The target is the Bet v I/Major latex protein domain-containing protein of Lithospermum erythrorhizon.

Target sequence: MAIIVQDLEFRSSISQSRWFSAHILDGDNLLPKIVPEIIKDVEILEGDGGPGTIKLIHFAEDNQLKNIKHRVDKLDEDSYEYSYSIIEGDALMDVLKVISCDIKIVPSAVDGGSIFKMSNKYHTKGDAQLKEEDINFGKEYTLAICKAIEAYL

Starting minibinder sequence: DRRERLEALLSYYDEFEERYNYYKSNPSGSNNRFVQIYGKLLEVVLALIERMAEEIRRDDDDRRRRRR

Predicted starting complex, target first:
């Protein structure tokens, strides 16, 4: 089994607590409103938002992806950390067992802002190979979502 | 800051438009997928540009009222 890691960061003038509250705590309601071109809605299948929660993310029509299923692995409001795993859906491309995603929001040294940090771990099945282009679109969507959150706040 | 954010969004739009046009002009199985992806990203960035431009207009209108 191989693990391919993709890291990304997004810096903004939005405070750590404001970003976490909007993106992580209220994201299920917020994201369909601010990026309806990407996310149609989020359905909670099980749980209350904390670890163990199962979410079904429905993507907007005319996307390559229809939906993905998330399992929340960690939600820590004191450290501004949120982790989840994509356990089902078209994003796994039949070649991935799971995608593990770790988010941490840290304070920026400049202007009271924050840095959104995300580490995505792509766990491949057997000897399957994953092309760079296959994981780059996920990063581009995440960054577009971050820009939308910044514009909203 | 709002104007700086708008300038960054315009630059992002130009970057995505360039990638969109490249993939659209060079069709293949993979590139057709990227046309769809960048098309959606252009829709998102355009919506953000329109929202930011409206906020700038409202701020300018508020300043004019306060000056008069």
């Amino acid at each position: 089994m191989a693990i391919i890691v993709q890291d990304l960061e997004f810096r903004s003038s939005i405070s750590q607590s404001r970003w976490f509250s909007a993106h992580i705590l209220d994201g299920d309601n917020l994201l369909p409103k601010i990026v309806p071109e990407i996310i149609k809605d989020v359905e909670i299948l099980e749980g209350d938002g904390g670890p163990g929660t199962i979410k079904l993310i429905h993507f907007a029509e005319d996307n390559q992806l229809k939906n993905i299923k998330h399992r929340v692995d960690k939600l820590d409001e004191d450290s501004y950390e949120y982790s989840y795993s994509i356990i089902e859906g078209d994003a796994l491309m039949d070649v991935l067992k799971v995608i593990s995603c770790d988010i941490k929001i840290v304070p920026s040294a400049v202007d009271g802002g924050s840095i959104f940090k995300m580490s995505n771990k792509y766990h491949t099945k057997g000897d399957a190979q994953l092309k760079e282009e296959d994981i780059n679109f996920g990063k581009e969507y995440t960054l577009a979502i971050c820009k939308a959150i910044e514009a909203y706040l | 800051d709002r104007r700086e954010r708008l300038e960054a969004l315009l630059s992002y739009y130009d970057e995505f438009e360039e990638r969109y046009n490249y993939y659209k002009s060079n069709p293949s199985g993979s590139n057709n997928r990227f046309v769809q992806i960048y098309g959606k990203l252009l829709e998102v960035v355009l919506a953000l540009i329109e929202r930011m431009a409206e906020e700038i207009r409202r701020d300018d209108d508020d300043r004019r009222r306060r000056r008069r």

All structures and effects described here come from computation, and none has been measured experimentally.

The first trial makes the mutation F34R in the binder's second helix. The starting design cannot be placed reliably on the target, so F34 has no known partner. The variant scores below the start, which stays as the current lead. Its position is just as uncertain, leaving no contacts to explain the decline.

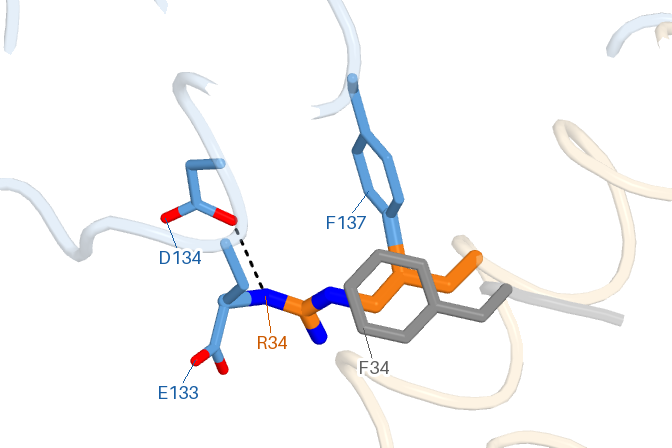
F34R beside target E133, D134 and F137, with the old side chain in gray, the new one in orange and the target's residues in blue. These views use one predicted model apiece and draw its polar contacts as dashes; only those that persist from model to model count as bonds in the text.

Trial 2 combines R19K in the first helix with I37V in the second, neither residue having an established contact. The pair is predicted to be tolerated, without benefit. Both changes are conservative, keeping a positive charge and a branched hydrocarbon respectively, and the binder still finds no definite placement.

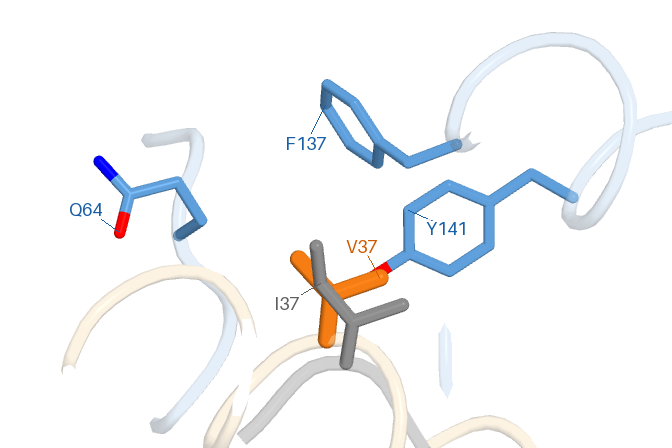
I37V with target Q64, F137 and Y141.

Trial 3 introduces Q36H at another second-helix position with no assignable partner. Computed binding is essentially unchanged. Exchanging the amide for an imidazole leaves the binding mode unresolved.

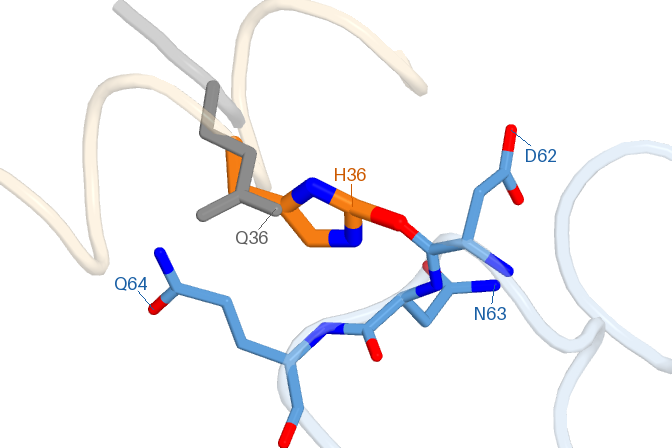
Q36H with target D62, N63 and Q64.

In trial 4, R5V replaces a long, charged side chain early in the first helix, again without known contacts. The variant scores level with the current lead. As neither has a dependable pose, this says little about what the position could offer in a bound complex.

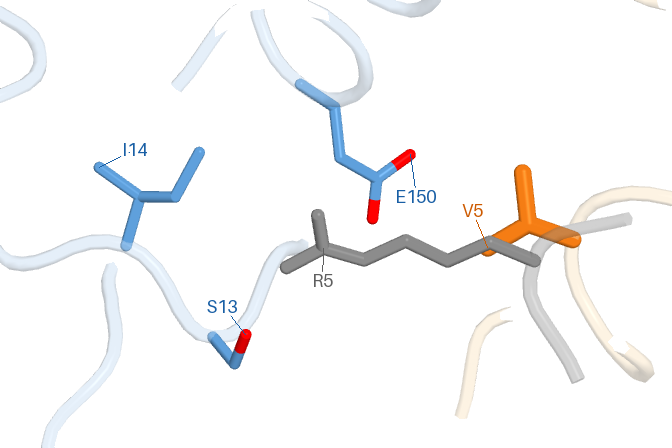
R5V with target S13, I14 and E150.

Trial 5 pairs Q36L with R51V, replacing polar residues of the second helix whose partners are undefined. Computed binding goes down. The added hydrophobicity brings no settled interface, and the loss cannot be traced to either mutation. The starting sequence remains the current lead.

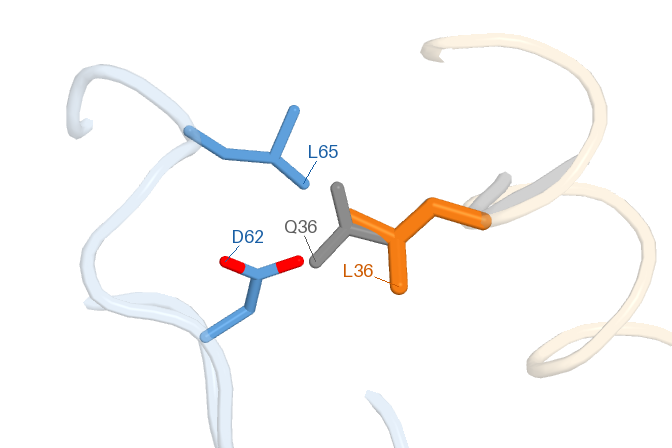
Q36L with target D62 and L65, the old binder superimposed on the new pose.

Trial 6 removes a hydroxyl from the first helix with Y23F and a whole side chain from the second with I37G; neither original residue has a reliable contact. The combination is predicted to be strongly advantageous, and both mutations are carried forward. The binder now has a credible pose, in which F23 rests against target E133 and G37 just grazes target Q64 and F137. Glycine usually costs helix stability, but here it may make room for a close approach that isoleucine or valine would obstruct. Loss of the hydroxyl could also matter, and the two effects cannot be separated.

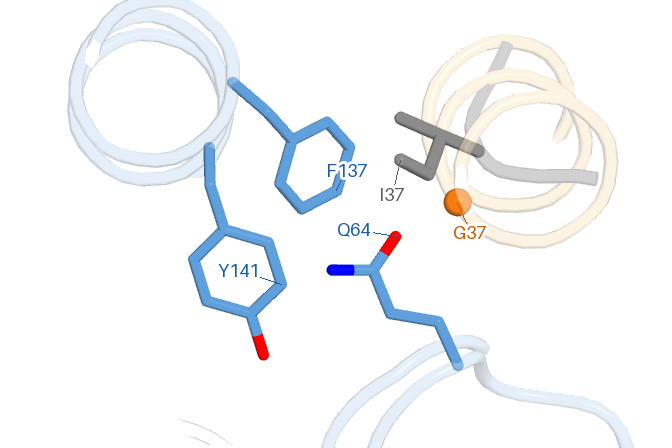
I37G with target Q64, F137 and Y141.

Trial 7 tests F16H, at a first-helix ring that lies against target E140 and A144. The variant scores below the current lead. H16 stays against E140 and forms a hydrogen bond with it, but leaves A144. Further hydrogen bonds appear, from binder Y12 to target E140, the binder G37 backbone to target Y141, and binder Y38 to target E133. Meanwhile, packing is lost between binder Y38, L41 and E43 and target E140, F137 and E37, respectively. The new polar bonds apparently fail to compensate for the looser fit.

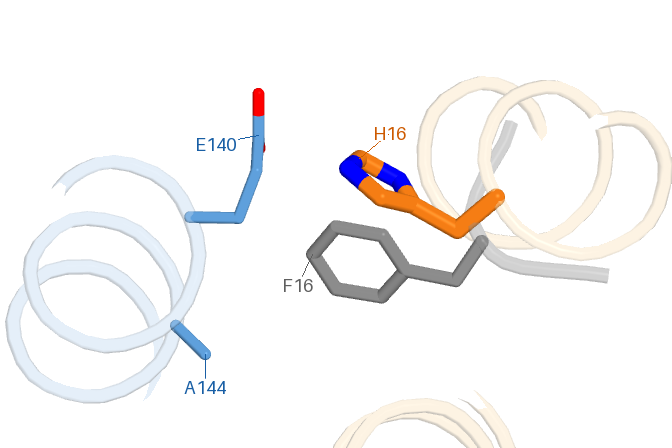
F16H with target E140 and A144.

Trial 8 makes L9K, where the binder's first-helix leucine only brushes target K147. The mutation is predicted to be severely damaging. The complex no longer has a trustworthy pose. A positive charge near K147 may be repulsive, or the leucine may be needed to hold the binder's own helices together; its faint target contact alone does not account for so large an effect.

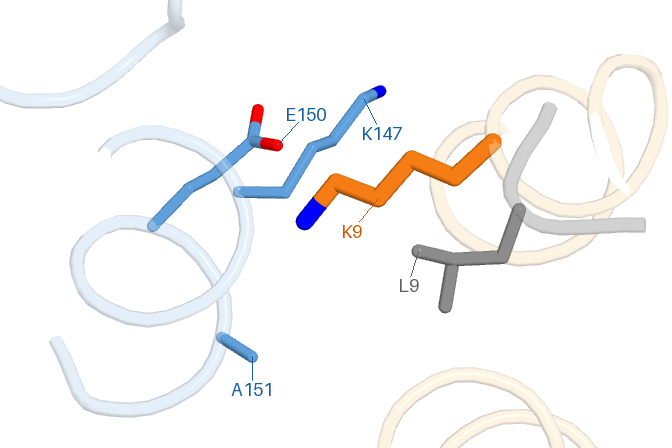
L9K with target K147, E150 and A151, the variant superimposed on the earlier design's pose.

Trial 9 returns to binder position 34 with F34L. The phenylalanine now lies across target E133, D134 and F137. Computed binding goes up, and the variant becomes the current lead. L34 retains only the contact with F137, and binder R33 ceases to pack against target Q64. A smaller hydrophobic group may fit the target ring more comfortably without crowding the neighbouring carboxylates, although the contacts themselves show no gain.

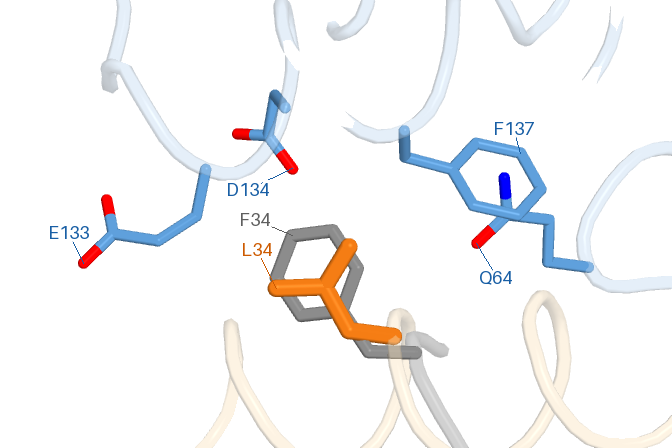
F34L with target Q64, E133, D134 and F137.

Trial 10 examines L48I, further along the second helix, where leucine meets target K147 and A148. The change is predicted to be tolerated but offers no advantage, so leucine is kept. I48 has the same partners, suggesting that this patch accepts either branching pattern in a hydrocarbon of this size.

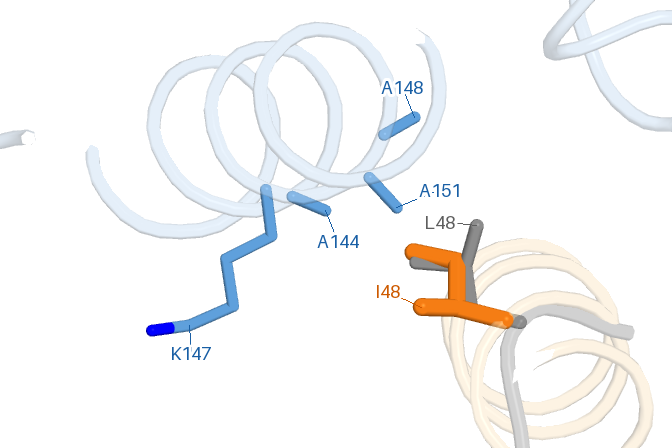
L48I with target A144, K147, A148 and A151.

In trial 11, Y38W enlarges a second-helix aromatic residue that sits against target F137. The variant scores below the current lead. W38 reaches target E140 as well as F137, but binder R19 loses its packing and salt bridge with E140, and binder L41 also loses contact with that glutamate. The indole probably takes up space that these neighbours use more productively.

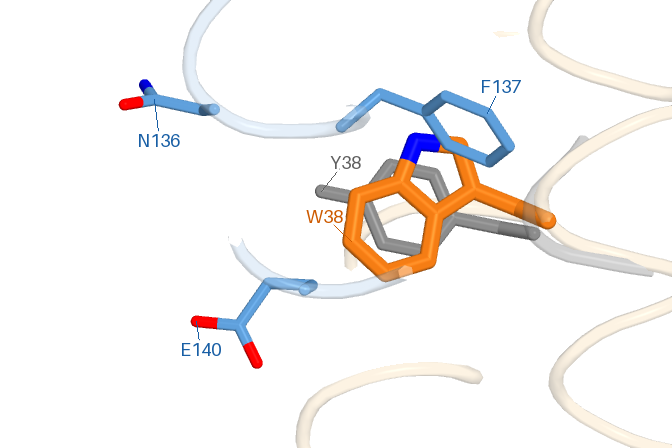
Y38W with target N136, F137 and E140.

Trial 12 applies L34H to the binder leucine that contacts target F137. Computed binding goes down sharply. H34 abandons F137 for target E133 and D134, hydrogen bonding to the latter, while binder R33 regains its packing against target Q64. Nonpolar contact with F137, which both leucine and phenylalanine provide, seems worth much more than a bond to an exposed carboxylate. The earlier decline with arginine is consistent with this, although it arose without a defined pose.

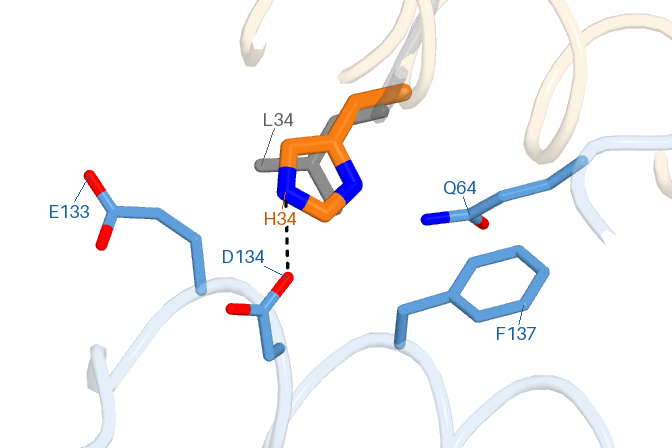
L34H with target Q64, E133, D134 and F137.

Trial 13 combines R19Q and L41I. Binder R19 lies against target E140 and forms a salt bridge with it, while L41, in the second helix, touches target F137, E140 and Y141. Together the mutations are predicted to be damaging. Q19 makes no lasting contact with the target, whereas I41 keeps the leucine's partners and adds target A144. The lost charge pair is a plausible cause, but a poorer fit of the β-branched isoleucine cannot be excluded.

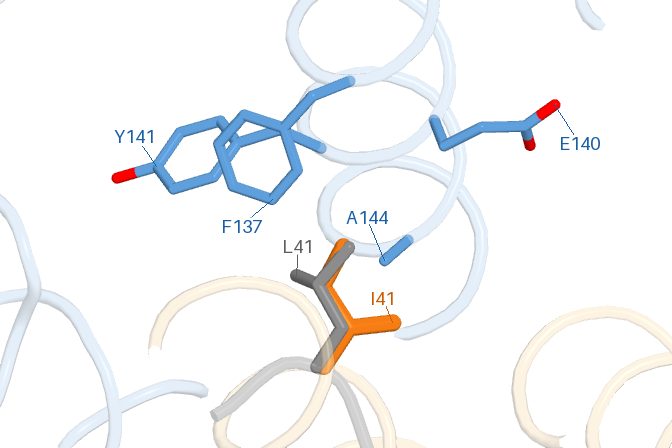
L41I with target F137, E140, Y141 and A144.

Trial 14 changes binder position 41 alone, with L41G removing the side chain that meets target F137, E140 and Y141. The variant scores far below the current lead. It can no longer be positioned with confidence. The leucine likely anchors the binder on the target's aromatic pair, and a further glycine may also weaken the helix.

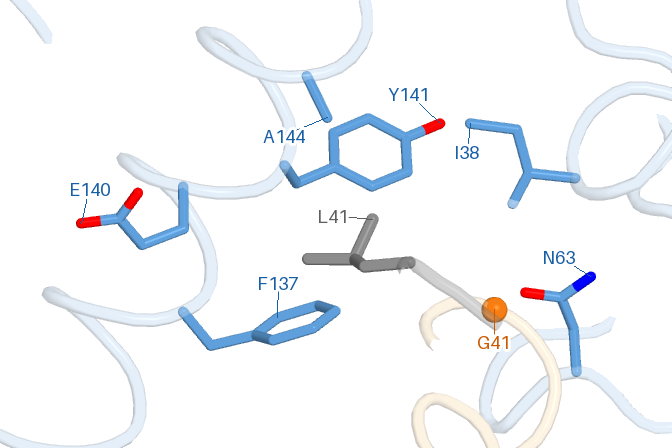
L41G with target I38, N63, F137, E140, Y141 and A144, the variant overlaid on the earlier design's pose.

Trial 15 makes R33L, at a binder arginine that only skims target Q64 and D134. Computed binding goes down. L33 settles against Q64 but no longer approaches D134. Arginine may supply a loose electrostatic attraction to this acidic region, which closer packing against a polar glutamine does not replace.

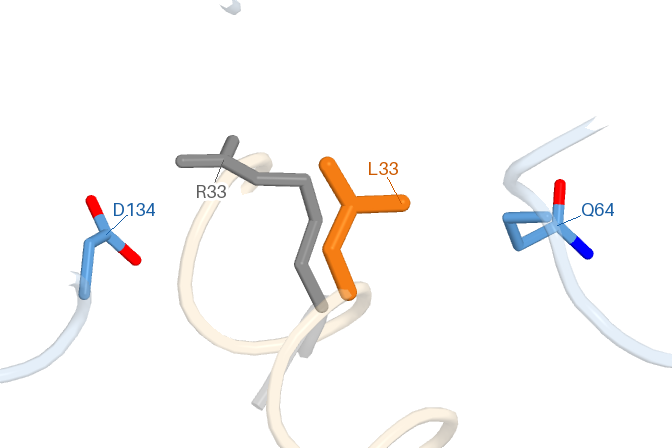
R33L with target Q64 and D134.

Trial 16 joins Q36R to L41V. Binder Q36 rests on target Q64, and L41 on target F137, E140 and Y141. The pair is predicted to be highly damaging. R36 makes only glancing contact with target D62, N63 and Q64, while V41 holds the aromatic rings but loses E140. A valine too short for the site would fit the other declines seen on replacing L41, though the arginine may share responsibility.

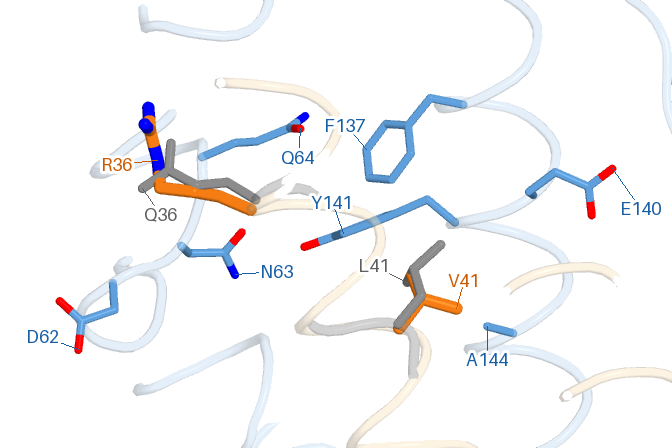
L41V and Q36R with target D62, N63, Q64, F137, E140, Y141 and A144.

Trial 17 introduces Y12L in the first helix, where tyrosine lies against target A144 and K147 and hydrogen bonds to the A144 backbone. The variant scores above the current lead and replaces it. L12 gives up those contacts in favour of target L143, and binder Y38 gains a hydrogen bond to target E140. Pairing leucine with leucine, and perhaps letting the helices settle differently around a smaller residue, appears to outweigh the lost backbone bond.

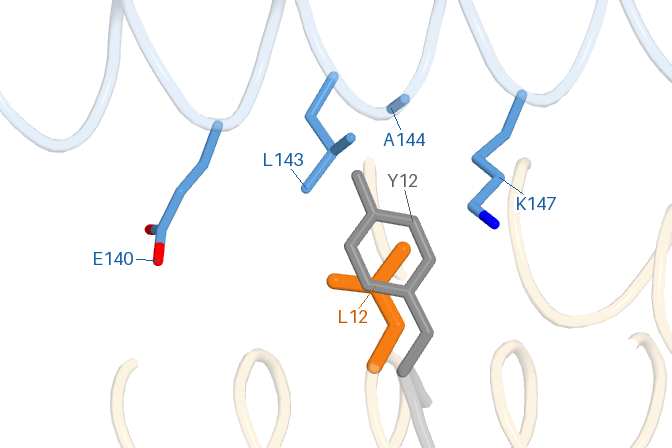
Y12L with target E140, L143, A144 and K147.

This variant is the best design overall. It carries Y12L, Y23F, F34L and I37G, scores far above the start and has a confidently predicted interface.

Final sequence: DRRERLEALLSLYDEFEERYNYFKSNPSGSNNRLVQGYGKLLEVVLALIERMAEEIRRDDDDRRRRRR

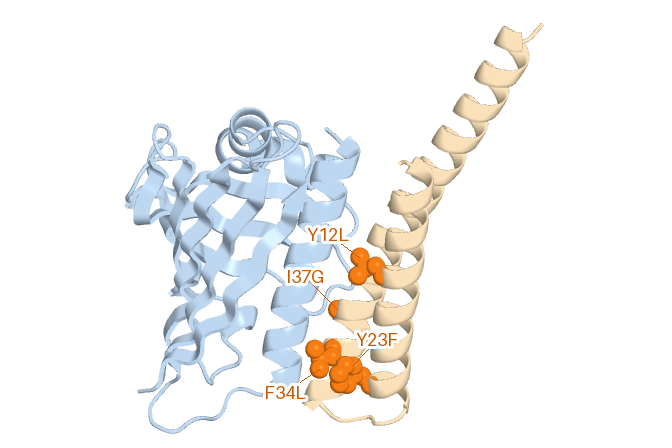
The whole final complex, with the target in pale blue, the binder in pale orange and the side chains that differ from the start as orange spheres.

Against this target, the predictions favor a closely fitted hydrophobic face laid along the helical stretch from E133 to A151. At its centre, binder L41 covers target F137 and Y141, with L34 and Y38 also against F137. Leucine is likewise favored at binder position 12, facing target L143, and at 9, near target K147, while either leucine or isoleucine serves at 48, against target K147 and A148. Phenylalanine is preferred to histidine at binder position 16. The pairing of F23 with a minimal residue at 37 is worth preserving, since the pose emerges when they arrive together.

Polar contacts surround this face. Binder R19 forms a salt bridge with target E140, to which Y38 hydrogen bonds, and arginine is preferred to leucine at binder position 33. Binder R5 pairs with target E150, although its value is untested in the settled pose. Along the target's loops, binder Q36 meets Q64, binder K40 lies against I38, D62 and N63 and bonds to the E61 backbone, and binder E43 and V44 contact E37, with V44 also reaching V35. Binder E15 sits close to the like charge of target E140, a possible weakness that no trial addresses.

The predictions disfavor polar or charged replacements at binder positions 9, 16 and 34, removal of the side chain at 41, and tryptophan at 38. Above all, they favor keeping snug nonpolar packing around target F137 over trading it for additional hydrogen bonds.